Side-chain changes in a nanobody against Sulfolobales NusA

Target, the transcription elongation factor NusA from Sulfolobales: MKMKIPLDYVCVRSGLLCNRCQSLIDSGEVFEYEVEIIKILLDLEETQFKELKDSTYHKAYKVDDLLILLVTSGQEMTQQKWIKIARILQEKLNIKVRVLEKTNSIKNSAVQLLSPARVLGVNTVWMPDGSVQYVIRVSRSERRLLPAEAQLLESALTKIHSTPVRIRVE

Starting binder, a nanobody (VHH) of 118 residues: QVQLVESGGGLVQPGGSLRLSCAASGFLISLRWMTWVRQAPGKGPEWIAVIKDSGKISRTDSTKGRFTISRDNAKNTLYLQMTSLKPEDTALYYCAKLNERSGEIEYRGPGTQVTVSS

Modelled complex:
């Protein structure tokens, strides 16, 4: 059993995308840079991290110089192994990499993404037009621990959860 | 050290075709926003097309589909395929890396001259 991916294995291995895989890129469901990321992960599964076999790769988001991988861990995967994989990706791609376990919880995503900066809480703010925004609170004393500027992390969390997310440094 | 080097320009007849190349070093073009810009003598710069890290392409209406931006990420090279060339396409063409937050040019190459003349 191989790690689950959003493209055909043959297309990723060859670098030649079939019509179906190309349409996924054209629609924005898969970003073009993800082809190389997935190829590296499949190579790692074959050579160093056979534990990836039951895991799922969902998506990668790039904000400025930060790459965020969204995954679901298989039974044999551990956070330490994801950290090692992230470092390998950082070396090969020359970009900072964070791996997040997929969740519907905005708070859980923020805790993972902002670590080691702590999430003080998540507030729901009702706007006059009836829309909802989520506000993640972070201590000013821990601002330097963020992996990127707060504005970029807001953009990433907004994309991941398809809802407006703000970060308040207090 | 970031470097962008264009090639493939030259003298071409009206109706002709050219393919411009932009070899990049010091960064991965697959992870960045890349653009082609042209500048005719005595005129301001005119952007032609942008290809984003996602693979999404935006292009100017002024070339009306005659110019196609693409890239070969394995070779770290950006391309501009130009067809149905007209004398008004005569310009210095250069590639650039865009800042993804501001949309402004961060780095550009020296350019390659395209001259369309009978």
């Amino acid at each position: 059993m191989k790690m689950k991916i959003p493209l055909d294995y043959v297309c990723v291995r060859s670098g030649l995308l079939c019509n179906r895989c190309q349409s996924l890129i054209d629609s924005g469901e898969v970003f073009e840079y993800e082809v190389e990321i997935i190829k590296i992960l499949l190579d790692l599964e074959e050579t160093q991290f056979k534990e990836l076999k039951d895991s799922t790769y969902h998506k990668a988001y790039k904000v400025d110089d930060l790459l965020i991988l969204l995954v679901t861990s298989g039974q044999e995967m551990t956070q330490q192994k994801w950290i090692k994989i992230a470092r390998i990706l950082q070396e090969k791609l020359n970009i900072k990499v964070r791996v997040l376990e997929k969740t519907n919880s905005i708070k859980n995503s923020a805790v993972q993404l902002l670590s080691p900066a702590r999430v003080l809480g998540v507030n729901t703010v009702w706007m006059p037009d009836g829309s909802v925004q989520y506000v993640i609170r972070v201590s000013r004393s821990e601002r330097r621990l963020l992996p990127a500027e707060a504005q970029l992390l807001e953009s990433a969390l907004t994309k991941i959860h398809s809802t407006p997310v703000r970060i308040r440094v207090e | 050290q970031v470097q962008l080097v264009e090639s493939g320009g030259g003298l071409v007849q009206p109706g002709g075709s050219l393919r411009l190349s932009c070899a990049a070093s010091g960064f991965l073009i697959s992870l960045r926003w890349m653009t082609w810009v042209r500048q005719a003598p005595g005129k301001g710069p005119e952007w032609i097309a942008v290809i984003k890290d996602s693979g999404k392409i935006s292009r100017t209406d002024s070339t009306k589909g005659r110019f196609t931006i693409s890239r070969d990420n394995a070779k770290n090279t950006l391309y501009l395929q130009m067809t149905s060339l007209k004398p008004e396409d005569t310009a210095l063409y250069y590639c650039a890396k865009l800042n993804e937050r501001s949309g402004e040019i961060e780095y550009r190459g020296p350019g390659t001259q395209v001259t369309v003349s009978s």

The site centres on a target strand bearing Lys62 and Val63, followed by an acidic loop with Asp64 and Asp65. Around it lie helices carrying Glu32 and Tyr33, Leu93, and Leu152. Numbering runs sequentially along each chain and follows no antibody scheme.

At the start, the binder's CDR1 rests Leu28 on target Leu93 and sets Leu31 against Tyr33, Lys62 and Leu93, while its Arg32 pairs with target Asp65. Binder Asp53 in CDR2 and Glu100 in CDR3 both form salt bridges with target Lys62, and framework residues Arg71 and Asn73 engage target Glu32.

All structures and outcomes here are computed predictions, and none has been confirmed by experiment. Each trial is compared with the parent sequence, meaning the best design up to that point.

Trial 1 is R101I, and the model suggests that it leaves affinity for the target lower than before. In CDR3, Arg101 only grazes target Asp64, Glu149 and Leu152. Isoleucine removes a positive charge near two acids, which may matter, but the variant has no reliable pose from which to read new contacts. The parent sequence stays.

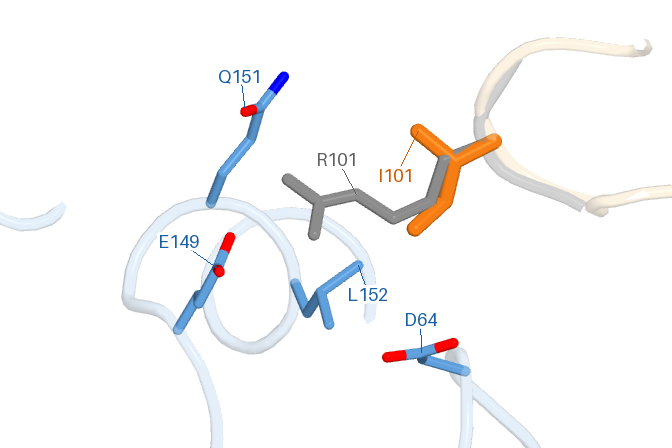
R101I overlaid on the parent pose, with the old side chain gray, the new one orange, and target Asp64, Glu149, Gln151 and Leu152 blue. Throughout, dashed lines are the polar contacts of just the one model drawn; some don't hold up in repeat predictions, and the text doesn't count them.

Trial 2 is R32D+D53E+S54G+E106D. Of the two, parent and variant, the better predicted binder is the parent. Binder Arg32 and Asp53 form salt bridges with target Asp65 and Lys62 respectively, while Ser54 in CDR2 and Glu106 in CDR3 make no lasting contact. The variant cannot be placed with confidence. An acid facing Asp65 is plausibly repelled, though the four changes cannot be separated.

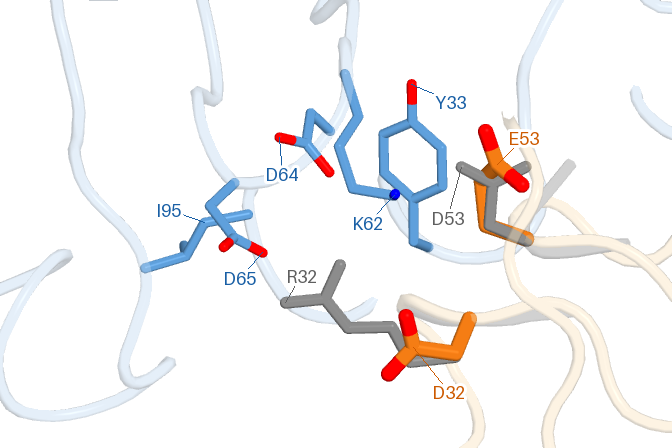
R32D and D53E overlaid on the parent pose, near target Tyr33, Lys62, Asp64 and Asp65.

Trial 3 is D53E alone, and in this variant the modelled bond with the target is weaker than in the parent. Glutamate keeps the charge that binder Asp53 offers target Lys62 but carries it one methylene farther out. No dependable pose emerges, so it is only an inference that reach matters as well as charge.

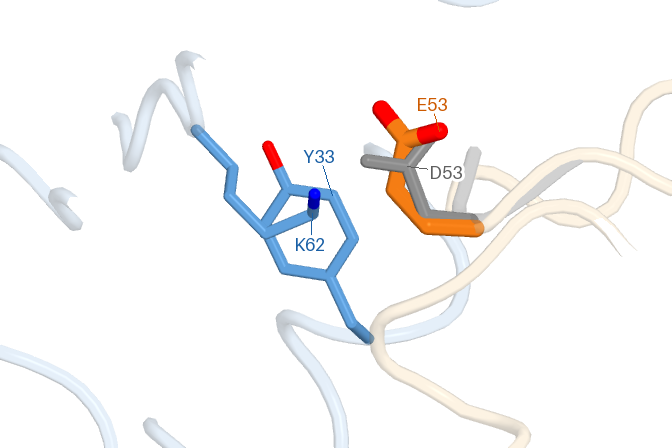
D53E overlaid on the parent pose, beside target Tyr33 and Lys62.

Trial 4 evaluates S30K+R32K+D53N+R101Y, which hurts predicted binding. Binder Ser30 and Arg101 only brush the target, whereas Arg32 and Asp53 hold salt bridges. Lysine preserves the charge at position 32, but asparagine removes the one facing target Lys62. That loss is a candidate cause, although the variant's placement is too uncertain to tell.

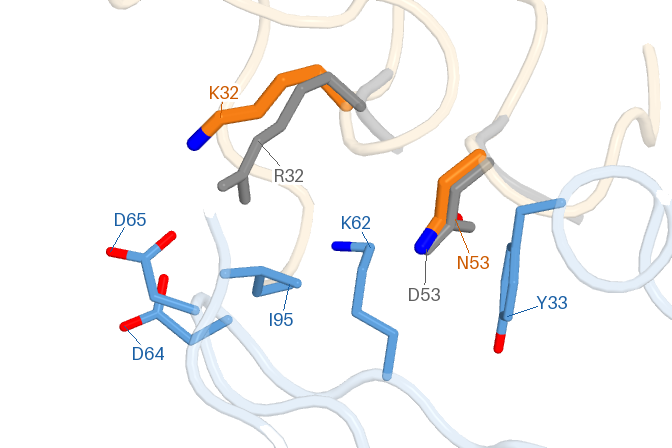
R32K and D53N on the parent pose, with target Tyr33, Lys62, Asp64 and Asp65.

Trial 5 is L28Y+L31W+D53H+S54W, which the model suggests lowers affinity. Both binder leucines lie against target Leu93, and Leu31 also makes a backbone hydrogen bond to Lys62. The variant brings in four aromatic rings, gives up the acid at position 53 and finds no settled pose. Crowding and the lost charge could each contribute.

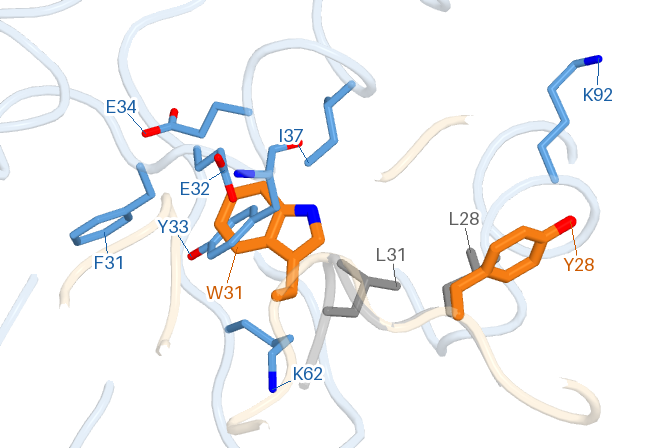
L31W and L28Y on the parent pose, with target residues including Tyr33, Ile37, Lys62 and Lys92.

Trial 6 is D53I. Between parent and variant, the parent is expected to bind better. Isoleucine cannot replace the salt bridge from binder Asp53 to target Lys62, and the complex is no longer modelled with confidence. A hydrocarbon side chain seems a poor partner for the lysine's charged tip.

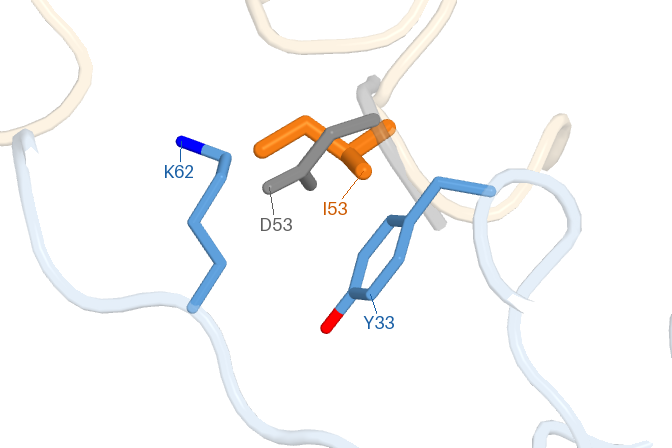
D53I on the parent pose, next to target Tyr33 and Lys62.

Trial 7 is D53E+S54D+I57T+N99S, and the variant's computed hold on the target is weaker than the parent's. Binder Ser54, Ile57 and Asn99 have no persistent contacts, leaving the bridge from Asp53 to target Lys62 as the only direct one at stake. The new contacts are unresolved. D53E is already unfavorable alone, so little can be learned about its companions.

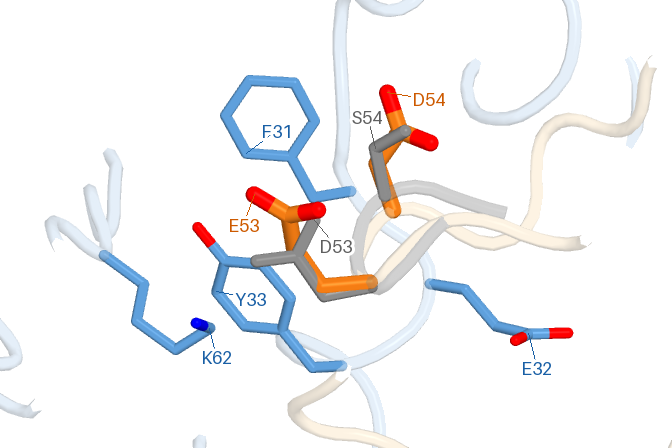
D53E and S54D on the parent pose, with target Phe31, Glu32, Tyr33 and Lys62.

Trial 8 evaluates S30M, which greatly helps predicted binding. In CDR1, Ser30 hardly reaches target Tyr33, whereas Met30 lies against Glu36 on the same helix. The long, flexible methionine probably spans a gap that serine leaves open, and it can rest on the nonpolar stem of a glutamate. S30M is carried forward into the parent sequence.

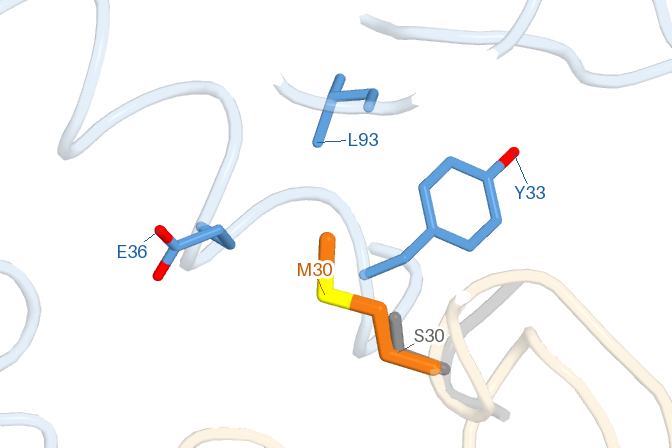
S30M with target Tyr33, Glu36 and Leu93.

Trial 9 applies D53E to the new parent, and the model suggests that it leaves affinity far lower. Binder Asp53 now sits against target Tyr33 and Lys62 and forms a salt bridge with the lysine. Glu53 still touches both residues but loses the bridge. This supports the idea that the longer acid puts its carboxylate in an unsuitable spot.

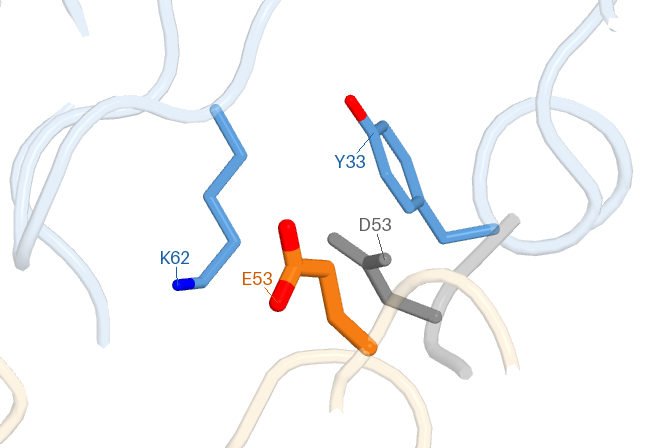
D53E with target Tyr33 and Lys62.

Trial 10 is R32F+S54T+N99S+R101I. Of parent and variant, the better predicted binder is the variant, by a wide margin. Binder Arg32 bridges to target Asp65 and hydrogen bonds to the Asp64 backbone, but lies close to the like charge of Lys62. Phe32 instead nestles against Asp64, Asp65 and Ile95, presumably relieving that repulsion. Binder Thr54 keeps what Ser54 has in this parent: contact with target Phe31 and a hydrogen bond between its backbone and that of Glu32.

In CDR3, Ser99 gains a hydrogen bond to target Asp64 that Asn99 lacks. Ile101 gives up the arginine's salt bridge with target Glu149, keeps Leu152 and adds Val63 and Gln151. Elsewhere, binder Glu100 trades its bridge to Lys62 for contact with Val63 and a backbone hydrogen bond to Asp64, whose like charge is now close, and binder Leu31 leaves Tyr33. No single change can take the credit, and since R101I alone is unfavorable in trial 1, its effect may depend on context. All four changes join the parent sequence.

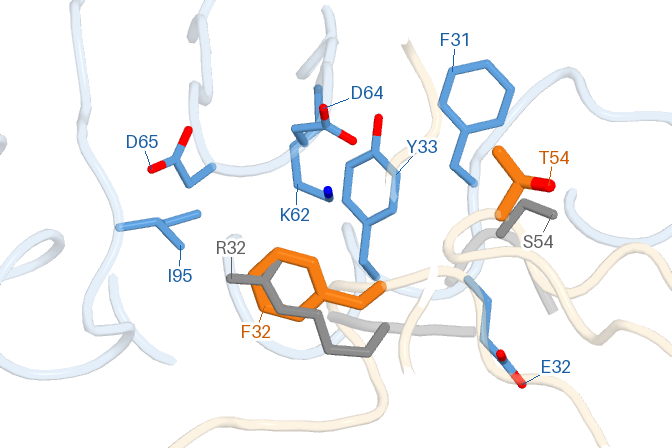
R32F and S54T with target Phe31, Glu32, Lys62, Asp64, Asp65 and Ile95.

Trial 11 is D53N, and in this variant the modelled bond with the target is far weaker. Binder Asp53 still lies against target Tyr33 and pairs with Lys62. Asparagine has nearly the same shape without the charge, and gives no trustworthy pose. Together with D53E and D53I, this implies that the position needs both a negative charge and a short reach.

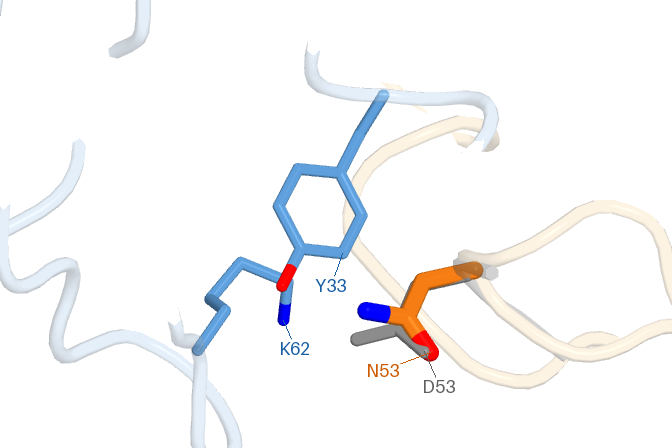
D53N overlaid on the parent pose, beside target Tyr33 and Lys62.

Trial 12 evaluates F32L, which badly hurts predicted binding. Where binder Phe32 covers target Asp64, Asp65 and Ile95, Leu32 keeps no stable contact. The pose shifts, binder Ser99 loses its hydrogen bond to Asp64, and binder Glu100 comes away from Val63. Hydrophobicity alone appears insufficient, and the broad ring may help to seat CDR3 as well.

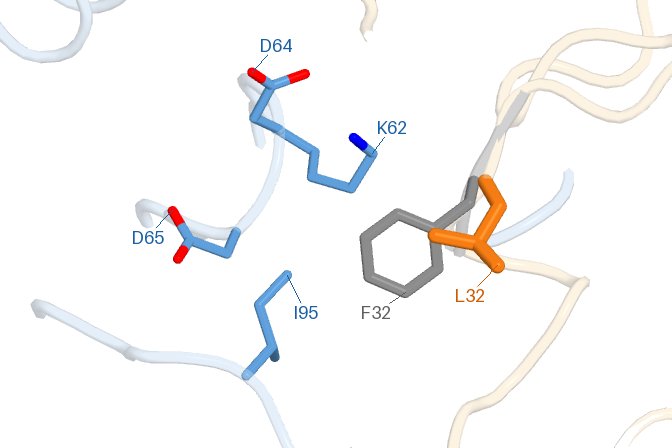
F32L with target Lys62, Asp64, Asp65 and Ile95.

Trial 13 is L28W+L31W+E100R+I101W, and the model suggests a large drop in affinity. Tryptophans replace binder Leu28 and Leu31, which share target Leu93, and Ile101, which meets Val63, Gln151 and Leu152. Arginine reverses the charge of binder Glu100, now paired with target Lys159. Excess bulk and repulsion are both plausible, but without a credible pose neither can be singled out.

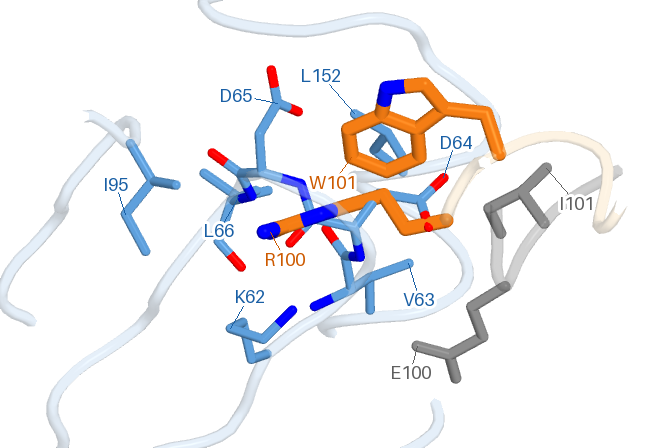
I101W and E100R on the parent pose, with target residues including Lys62, Val63, Asp64 and Leu152.

Trial 14 is G55S. Of the two designs, the parent is by far the better predicted binder. Gly55 in CDR2 only skims target Glu32, and the serine variant has no well-defined placement, so the contacts do not explain the loss. The loop may need a backbone shape or a tight clearance that glycine allows.

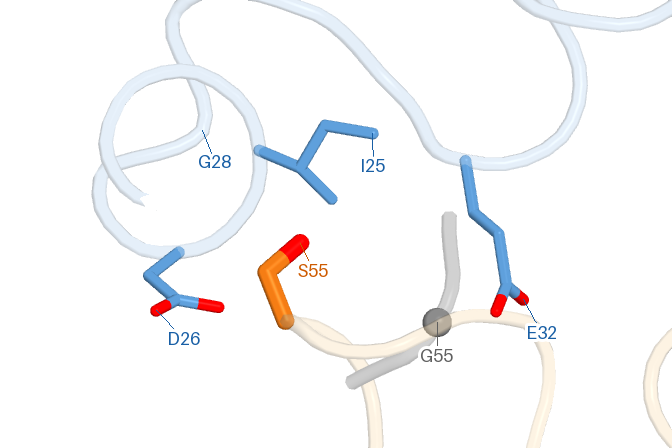
G55S on the parent pose, near target Ile25, Asp26, Gly28 and Glu32.

Trial 15 is F32Y+T54D+I101L+S102N, and the variant's computed grip on the target is much weaker than the parent's. It adds a hydroxyl to the ring lying on target Asp64, Asp65 and Ile95, puts an acid beside target Glu32, and alters the branching against target Val63 and Leu152. Binder Ser102 has no regular contact to lose. The pose is uncertain, and the cost cannot be assigned to any one change.

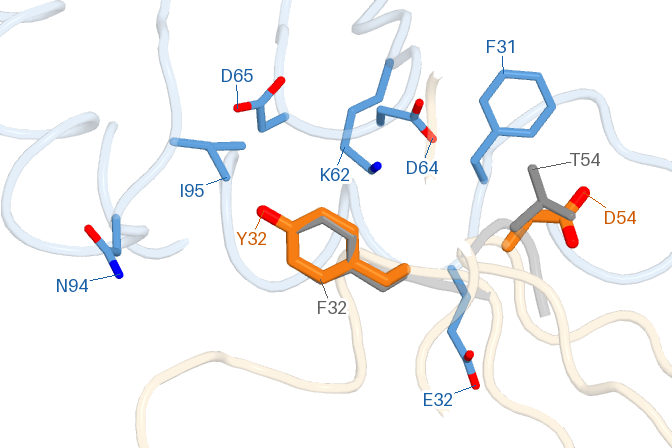
F32Y and T54D on the parent pose, with target Phe31, Glu32, Asp64, Asp65 and Ile95.

Trial 16 evaluates E100A, which sharply hurts predicted binding. Binder Glu100 touches target Val63, makes a backbone hydrogen bond to Asp64 and bridges to Lys159. Alanine removes the like charge near Asp64, yet yields no reliable complex. The salt bridge and packing apparently outweigh that repulsion.

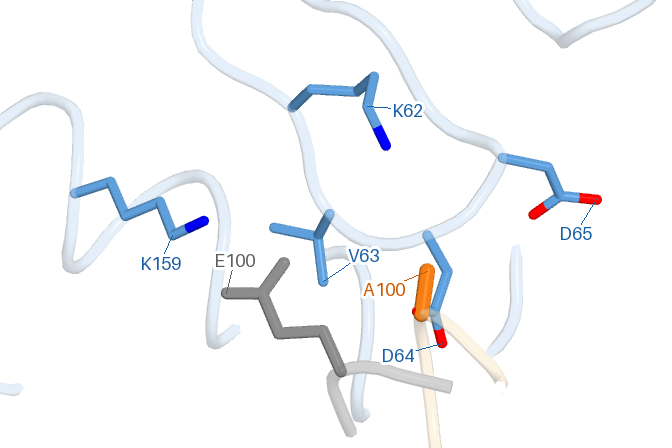
E100A on the parent pose, with target Lys62, Val63, Asp64, Asp65 and Lys159.

Trial 17 is G55H, which the model suggests leaves affinity far lower than before. Binder Gly55 has only its glancing contact with target Glu32, and the histidine variant cannot be confidently positioned. With both a small and a large replacement faring poorly, the likely requirement is glycine's flexibility or its lack of a side chain.

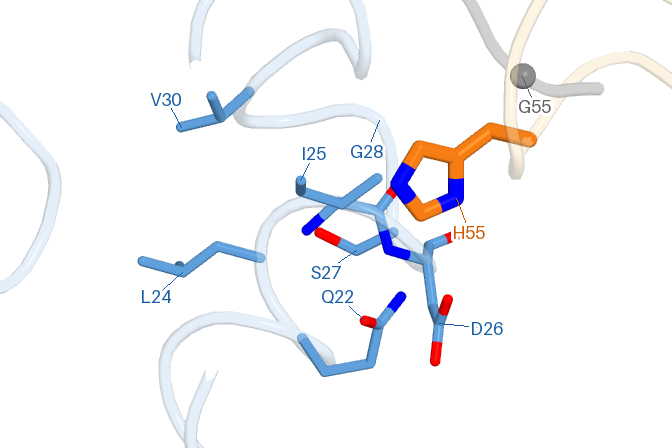
G55H on the parent pose, near target residues including Ile25, Asp26, Ser27 and Gly28.

Trial 18 is T54F. Between parent and variant, the parent is expected to bind much better. Binder Phe54 keeps the contact with target Phe31 and adds Tyr33, but loses the backbone hydrogen bond that Thr54 makes to Glu32. Binder Leu31 swaps target Leu93 for Tyr33, while binder Lys97 and Glu100 gain salt bridges with Asp65 and Lys62 respectively. These gains seem not to repay the lost backbone pairing and leucine packing.

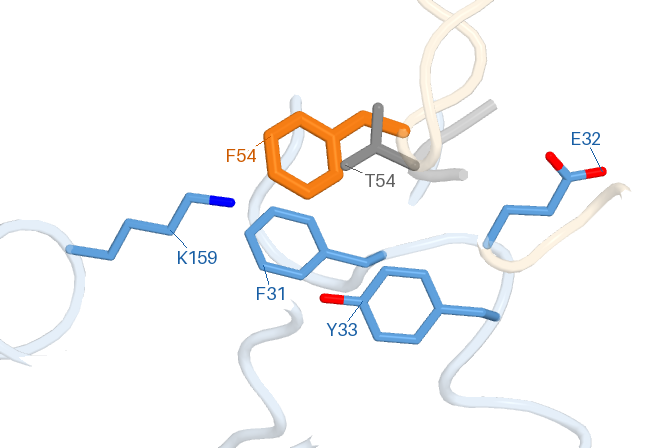
T54F with target Phe31, Glu32, Tyr33 and Lys159.

The best design overall comes from trial 10 and carries S30M+R32F+S54T+N99S+R101I. It is predicted to bind far better than the starting nanobody, and its interface is modelled with confidence.

Final sequence: QVQLVESGGGLVQPGGSLRLSCAASGFLIMLFWMTWVRQAPGKGPEWIAVIKDTGKISRTDSTKGRFTISRDNAKNTLYLQMTSLKPEDTALYYCAKLSEISGEIEYRGPGTQVTVSS

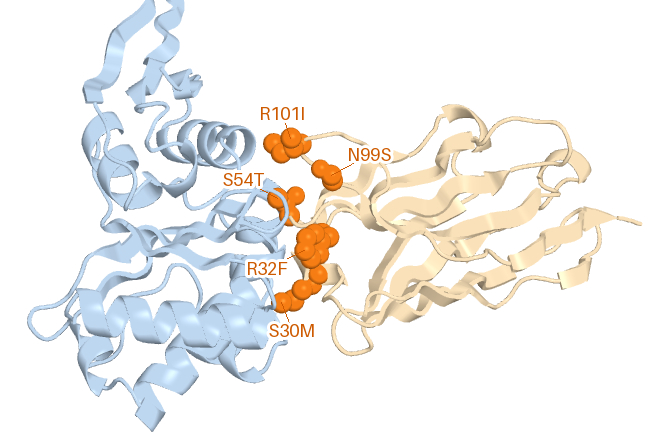
The final complex, with the target pale blue, the binder pale orange and the side chains that differ from the start as orange spheres.

Against this target, the predictions favor a binder that surrounds the Lys62 strand with closely fitted side chains. In CDR1, that means leucines at 28 and 31 on target Leu93, a methionine at 30 reaching Glu36, and a phenylalanine at 32 across Asp64, Asp65 and Ile95. In CDR2, they favor aspartate at 53 for target Lys62, a small residue such as threonine at 54 that preserves backbone pairing with Glu32, and glycine at 55. Framework Arg71 keeps its salt bridge with target Glu32. In CDR3, they favor glutamate at 100 for target Lys159, flanked by Ser99 and Ile101, although those two are supported only as part of a group.

The changes to avoid, by the same predictions, are lengthening or neutralizing binder Asp53, swapping the ring at 32 for leucine, trimming Glu100 to alanine, adding a side chain at 55 and placing a bulky ring at 54. Large aromatics at 28 and 31 also look unfavorable, though they appear only in combination with other changes.